# Mutating a minibinder against a Fulvivirga STAS/SEC14 domain-containing protein

Target sequence: MDKKVNCYYDQEKGIFYKKLSGDIYLGDLITSWESIIHAKLFPDHTKQFIIDYREARLRVDPDRVKDIANIYKERNHIFSKAKVALIMQKPEQVIMPILVNEEQCGVEFKPFYTEEAAVEWLNR

Starting binder sequence: NMKKYISELADAFGIDPESRKLVLGQFEILLKVFKRRAEKNGLSFEEILEEVDEKMERALDEFVDFMKQNPGYKKQ

Backbone model:
């Protein structure tokens, strides 16, 4: 049931990790953030996020990219000025973060091949 | 023109034929989105061409940055 989403807050680094598995639809993105926020799984001041797609496939049509951006826009009291690093290992996955950044939702998205690169970018 | 560009990137990074097809399809969608957005913002024909070219170049730079992090695709 909850196999699609596993999450963890790293208190030392101040980074919230969200690992996705399987086919991920728009509803899954919305529902997972709603559940995480309702359960208060990260401190209110958290601005560093990693979303790990290495075992997942995003099943959202590029025409729906505004709907992804709206998840963050509608929750700007949490996500404003946040950085979201996406861990991806397939070249074709990279375009969606680029499209979401073009929506200018107050959140910076960037894809990375490794967790190490993602953490380095978040600390800049 | 974009197909040629993606082919050159795929050659440089050693992207396999199946992944190359998927990447090309994604950049074609990206181009359509940039064009549609520029038109919706009321830009002139020349401004649309300039903005789309600029945004496509930035998107390609982001793609190149990602590929350079991938040891299996870092072929120089």
């Amino acid at each position: 049931m909850d196999k699609k989403v596993n999450c963890y807050y790293d208190q030392e680094k101040g980074i919230f990790y969200k690992k996705l598995s399987g086919d991920i639809y728009l509803g899954d993105l919305i529902t997972s953030w709603e559940s995480i926020i309702h359960a208060k799984l990260f401190p209110d001041h958290t601005k560093q996020f990693i979303i790990d797609y290495r075992e997942a496939r995003l099943r959202v049509d590029p025409d729906r990219v505004k709907d992804i951006a709206n998840i963050y826009k509608e929750r700007n009291h949490i996500f404003s000025k946040a950085k979201v690093a996406l861990i991806m290992q397939k070249p074709e996955q990279v375009i969606m973060p680029i499209l979401v950044n073009e929506e200018q939702c107050g959140v910076e998205f960037k894809p990375f091949y490794t967790e190490e690169a993602a953490v380095e970018w978040l600390n800049r | 023109n974009m197909k040629k560009y993606i082919s050159e990137l795929a050659d440089a990074f050693g992207i396999d034929p199946e992944s190359r097809k998927l990447v090309l399809g994604q950049f074609e969608i990206l181009l359509k989105v940039f064009k549609r957005r520029a038109e919706k913002n009321g830009l002139s024909f020349e401004e649309i061409l300039e903005e789309v070219d600029e945004k496509m170049e930035r998107a390609l730079d982001e793609f190149v940055d990602f590929m350079k992090q991938n040891p299996g695709y870092k072929k120089q």

All structures and outcomes here are computed predictions, not laboratory measurements.

## L22→F + R37→S + Y73→V

What happens when two helix 2 residues and one loop residue change together?

This mutant is predicted to be damaging relative to its parent, the best design so far, and is set aside. In the parent, binder L22 touches target E92, R37 forms a salt bridge with target E103, and Y73 rests on target P91. The mutant cannot be placed reliably. Serine cannot keep the salt bridge, but any of the mutations could be responsible.

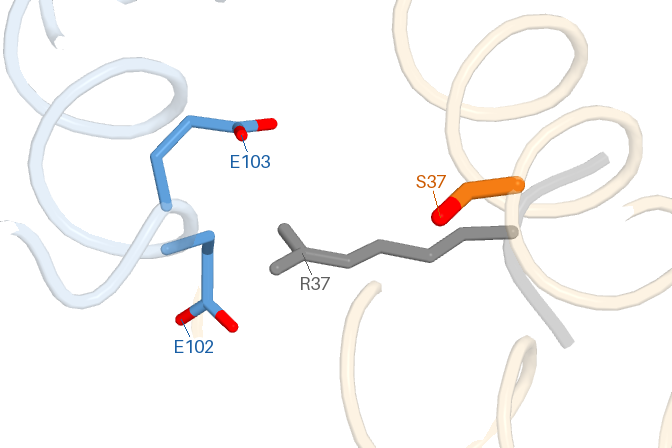
R37→S near target E102 and E103, with the old side chain gray, the new one orange and target residues blue. Here and below, any dashes link polar atoms that lie close in one sampled model; the text goes by what most predictions agree on, which may be fewer bonds.

## Q26→N

What does shortening this helix 2 amide by one carbon do?

It brings a predicted gain, and N26 is carried forward. Like glutamine, asparagine lies against target I95, but it also hydrogen-bonds to the backbone of target E92. Binder S19 gains a hydrogen bond to E92 too. The shorter side chain probably holds its amide at a better distance from the target backbone.

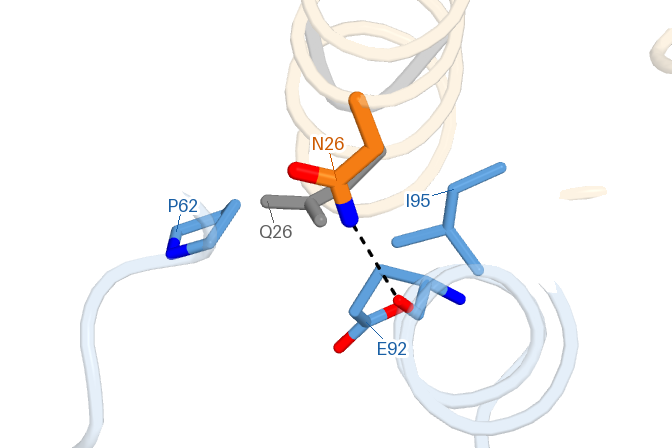
Q26→N with target P62, E92 and I95.

## S19→W

How does tryptophan compare with serine early in helix 2?

The swap is predicted to be damaging, so S19 stays. Tryptophan trades the hydrogen bond to target E92 for packing against target P91. Although some contacts appear elsewhere, binder I15, V23 and F27 lose theirs with target P91, E92 and I95, respectively. The large ring seems to disturb the surrounding fit.

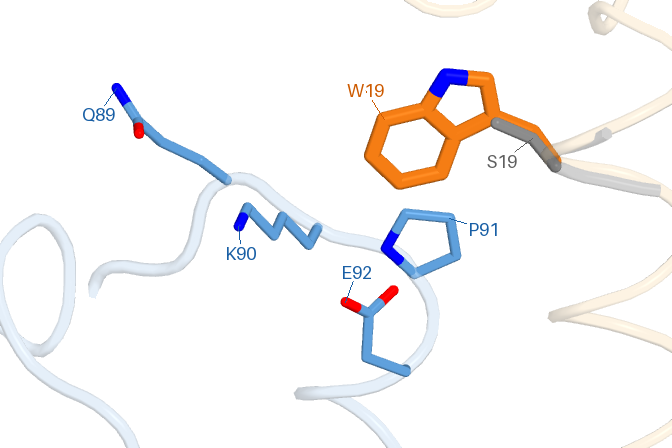
S19→W near target K90, P91 and E92, with the old binder laid onto the new pose.

## S19→Y + Q69→W

What comes of adding an aromatic ring to both helix 2 and helix 3?

A large predicted loss follows, and the parent stands. Binder S19 hydrogen-bonds to target E92, while Q69 touches target F112 and hydrogen-bonds to the backbone of Y113. With both replaced, no dependable pose emerges. Bulk at 19 is a plausible cause, given the tryptophan result there, but W69 may contribute.

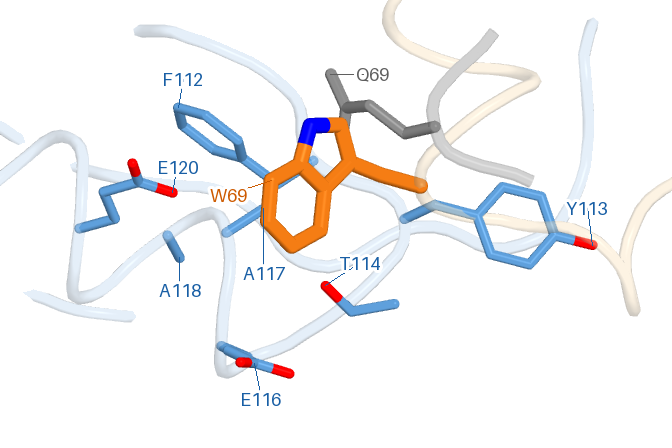
Q69→W near target F112, Y113 and T114, with the mutant laid onto the parent's pose.

## F34→K

Can lysine stand in for this helix 2 phenylalanine?

The mutation is predicted to be damaging, and F34 is kept. The ring lies against target E102, whereas lysine finds no lasting partner despite that glutamate's opposite charge. Binder R58 takes over the salt bridge to E102 from K55, and V33 and A59 lose their contacts with target L99 and I98. The ring may help support the neighboring packing.

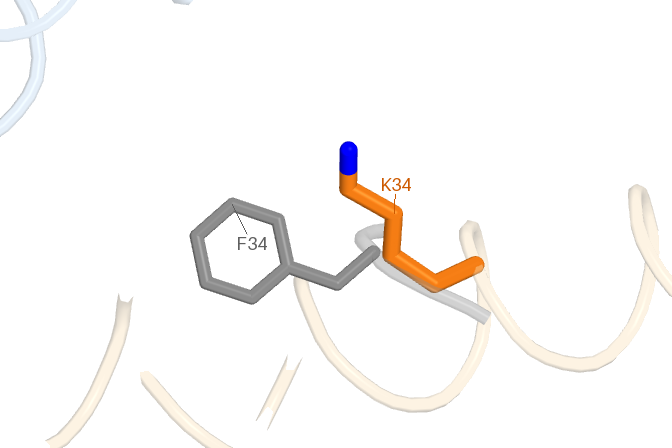
F34→K, with the old binder laid onto the new pose and no target residue close enough to draw.

## N26→Q + R37→K + F66→H

How do three chemically modest swaps across helices 2 and 3 add up?

Together they are predicted to be severely damaging, and none is retained. In the parent, N26 bonds to the target's E92 backbone, and R37 bonds to its E102 backbone and forms salt bridges with E102 and E103. Binder F66 covers target M88, V94, P111, F112 and Y113. The mutant's placement is too uncertain to show which change matters most.

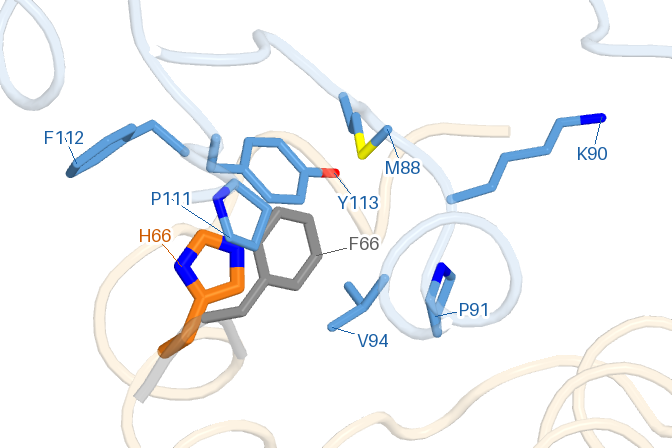
F66→H near target M88, V94, P111, F112 and Y113, with the mutant laid onto the parent's pose.

## F63→Y + M67→D

What if two helix 3 side chains become more polar?

The predicted loss is large, and the parent is unchanged. Binder F63 sits against target P91 and V94, and M67 also touches P91. The mutant yields no trustworthy pose. A hydroxyl and a carboxylate would both be costly to shield from water on this nonpolar patch, though their effects cannot be separated.

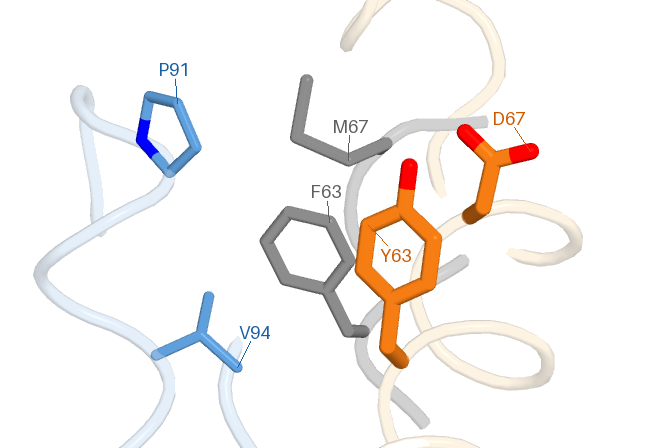
F63→Y + M67→D with target P91 and V94.

## F63→L + Q69→M

How do leucine and methionine fare at these helix 3 positions?

The pair is predicted to be strongly advantageous and becomes the parent. L63 keeps the contact with target P91 but gives up V94. M69 stays against target F112, without glutamine's hydrogen bond to the Y113 backbone. Binder S19 and F66 now reach target P91, while F27 leaves target I95. A smaller residue at 63 may let the helices settle around the proline, but neither mutation is tested alone.

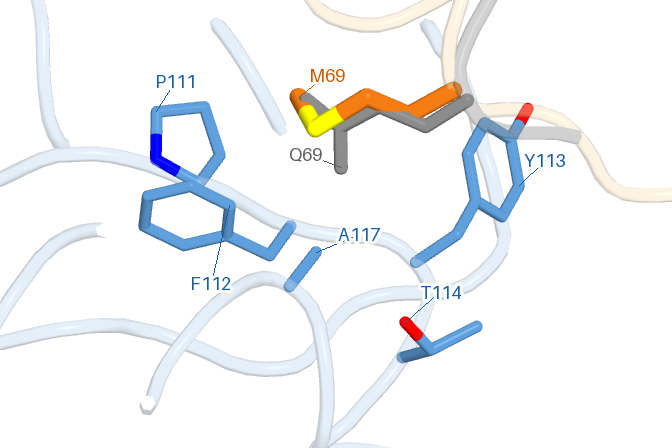
Q69→M with target P111, F112 and Y113.

## K55→V + M69→S

What is the effect of two smaller side chains on helix 3?

They are predicted to be tolerated, with essentially no change, so the parent remains. V55 only grazes target E102, but binder R58 supplies the salt bridge that K55 gives up. S69 touches target F112 and restores the hydrogen bond to the Y113 backbone. Binder F34 gains contact with target L99 as L30 and V33 lose it. These exchanges may roughly cancel.

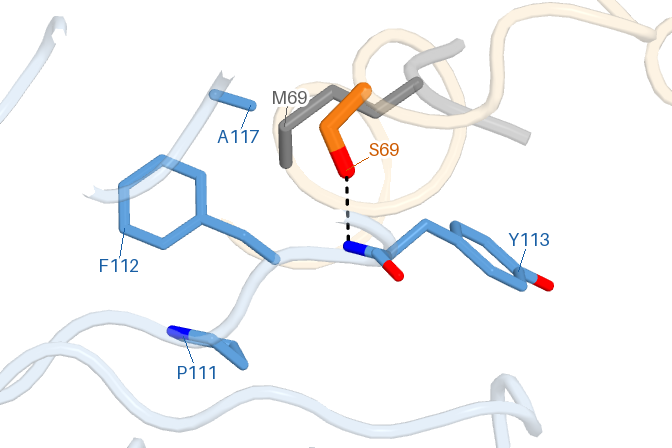
M69→S with target P111, F112 and Y113.

## N26→D + F34→V + F66→L

What follows when an amide becomes an acid and two rings become aliphatic?

A heavy loss is predicted, and the mutant, which has no reliable pose, is discarded. Aspartate lacks the donor group with which N26 can bond to the target's E92 backbone, and brings negative charge near that glutamate. Valine and leucine offer less surface than F34 presents to target E102 and F66 to the patch around target V94 and F112. Each could contribute.

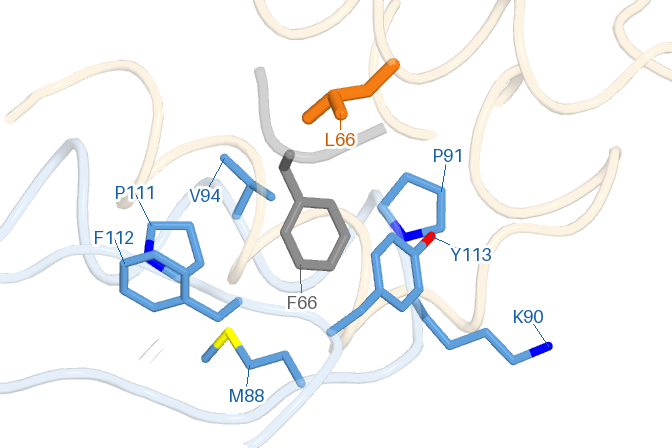
F66→L near target M88, P91, V94, F112 and Y113, with the mutant laid onto the parent's pose.

## F66→H

What does histidine do at this helix 3 position on its own?

It is predicted to be highly damaging, so F66 stays. H66 keeps contact with target V94, P111 and F112 and hydrogen-bonds to the M88 backbone, but no longer packs against M88, K90, P91 or Y113. Binder S19 also loses target P91. The broad, mostly hydrophobic site appears to need phenylalanine's larger nonpolar face more than a hydrogen bond.

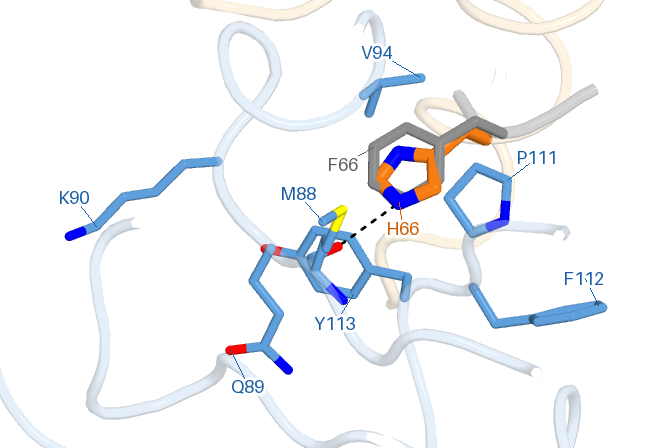
F66→H with target M88, V94, P111 and F112.

## N26→M + I29→V

How does the binder respond to methionine and valine a turn apart on helix 2?

The result is a large predicted loss, and the pair is dropped. M26 touches target P62 and I95 but cannot make asparagine's hydrogen bond to the E92 backbone. V29 touches target P62, just as isoleucine does. The missing hydrogen bond is the likelier cause, though it is not isolated here.

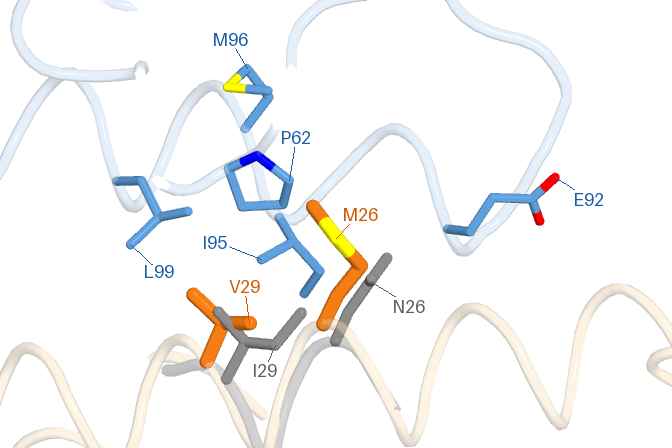
N26→M + I29→V with target P62, E92 and I95.

## A12→S + I29→V + M69→K

What happens with one mutation in each of the three helices?

This combination is predicted to be advantageous, and all three mutations enter the parent. Position 12 has no persistent target contact before or after. V29 adds target I95 to its P62 contact, and K69 keeps target F112 despite lying near the like-charged target R124. Binder D65 gains a salt bridge with target K110, and M67 reaches target Y113. No single mutation can be credited, but valine's presence here strengthens the suspicion that M26 causes the preceding loss.

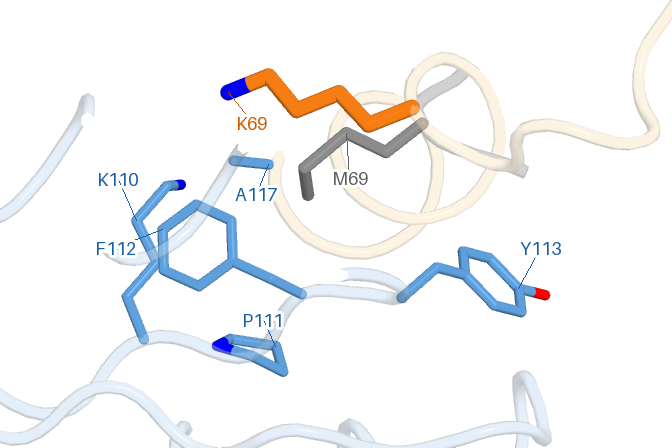
M69→K with target K110, F112 and Y113.

## G25→R + L63→Y

What do arginine on helix 2 and tyrosine on helix 3 do together?

They are predicted to be very damaging and are not kept. Where glycine has no stable contact, R25 forms a salt bridge with target D61. Y63 replaces leucine's packing on target P91 with a hydrogen bond to its backbone and contacts with V94 and I95. However, the binder shifts: S19 leaves target P91, and V29 and L30 leave target I95. The new bonds may come at the expense of the overall fit.

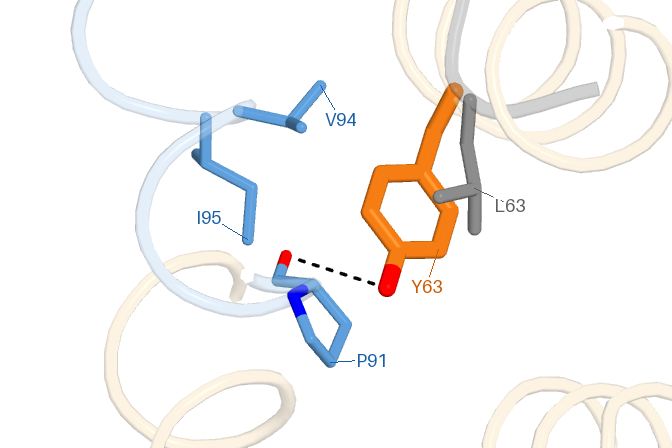
L63→Y with target P91, V94 and I95.

## N26→Q + R37→K

Does it matter which amide and which cation helix 2 carries?

A large predicted loss suggests so, and N26 and R37 stay. In the parent they bond to the backbones of target E92 and E102, respectively, and R37 also pairs with target E103. The mutant cannot be positioned with confidence. Glutamine already compares poorly with asparagine in the starting design, and lysine may not reproduce arginine's reach and multiple hydrogen-bond donors.

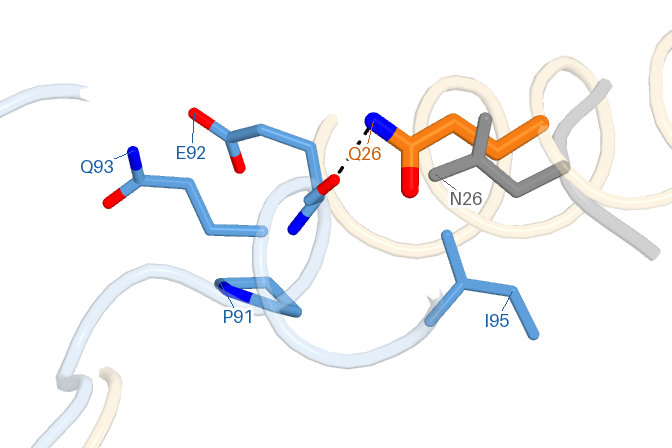
N26→Q with target P91, E92 and I95.

## F66→H + N70→V

How does histidine at 66 fare alongside valine in the loop after helix 3?

The mutant is predicted to be severely damaging, leaving the parent in place. Binder F66 and N70 both normally touch target Y113, and no credible pose remains once they change. Since H66 alone gives a large predicted loss, it could suffice as the explanation, and the effect of V70 is unknown.

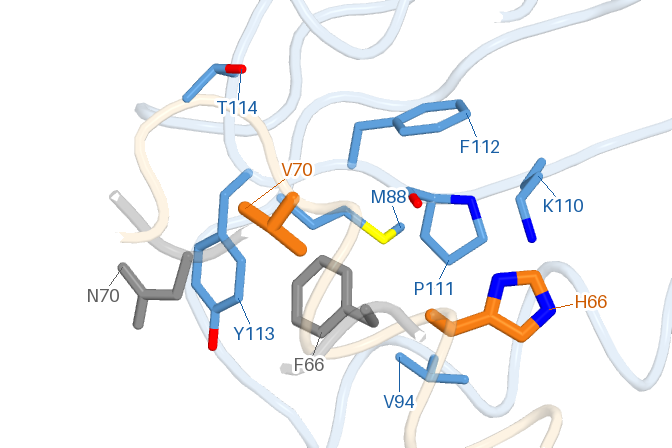
F66→H + N70→V near target V94, F112 and Y113, with the mutant laid onto the parent's pose.

## K32→R + E62→F + F66→H

What if histidine at 66 comes with another ring on helix 3 and an arginine on helix 2?

The predicted loss is again large, and the mutant is set aside without a reliable pose. Binder K32 has no consistent target contact, while E62 touches target I98 and forms a salt bridge with K110. Phenylalanine cannot keep that bridge, but H66 could account for the outcome by itself.

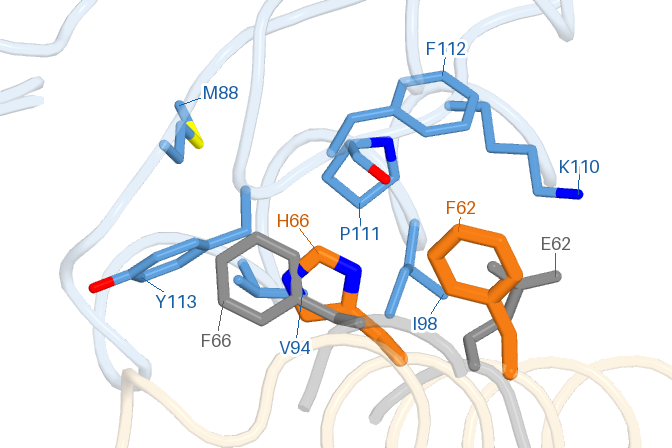
F66→H + E62→F with target V94, I98, K110 and F112.

## The resulting design

The best design carries A12→S + Q26→N + I29→V + F63→L + Q69→K. It shows a large predicted gain over the start, and its interface is modelled with confidence.

Final binder sequence: NMKKYISELADSFGIDPESRKLVLGNFEVLLKVFKRRAEKNGLSFEEILEEVDEKMERALDELVDFMKKNPGYKKQ

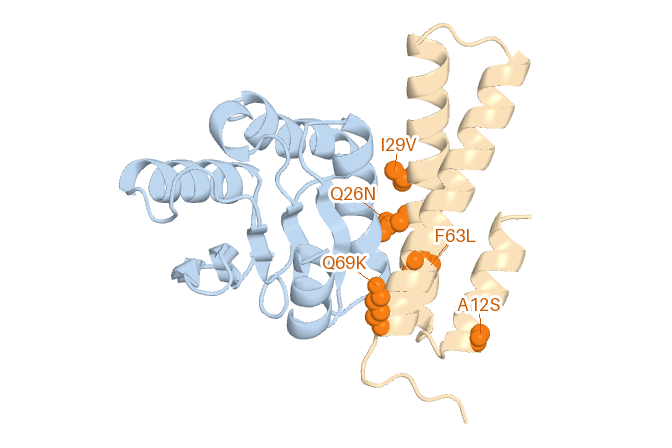
The whole final complex, with the target pale blue, the binder pale orange and side chains that differ from the start as orange spheres.

## What does this target want from a binder?

The predictions favor phenylalanine at binder position 66, covering target M88, P91, V94 and P111 through Y113, and asparagine at 26, bonding to the target's E92 backbone. These positions have the clearest support from single mutations, along with a small serine at 19 and phenylalanine at 34.

Around them, the favored design places nonpolar L63 and M67 against target P91, and V29, L30, V33 and A59 along target P62, I95, I98 and L99. Binder R37 and K55 meet target E103 and E102, while E62 and D65 meet target K110. Evidence for these individual choices is less direct. Positions 55 and 69 appear more flexible, with methionine, serine and lysine at 69 all touching target F112.

The predictions disfavor histidine at 66, bulky rings at 19, lysine at 34 and replacements for N26. Mutants carrying tyrosine at 63 or replacing R37 also fare poorly, though always alongside other mutations. An added hydrogen bond or salt bridge is not expected to help if it costs the surrounding packing.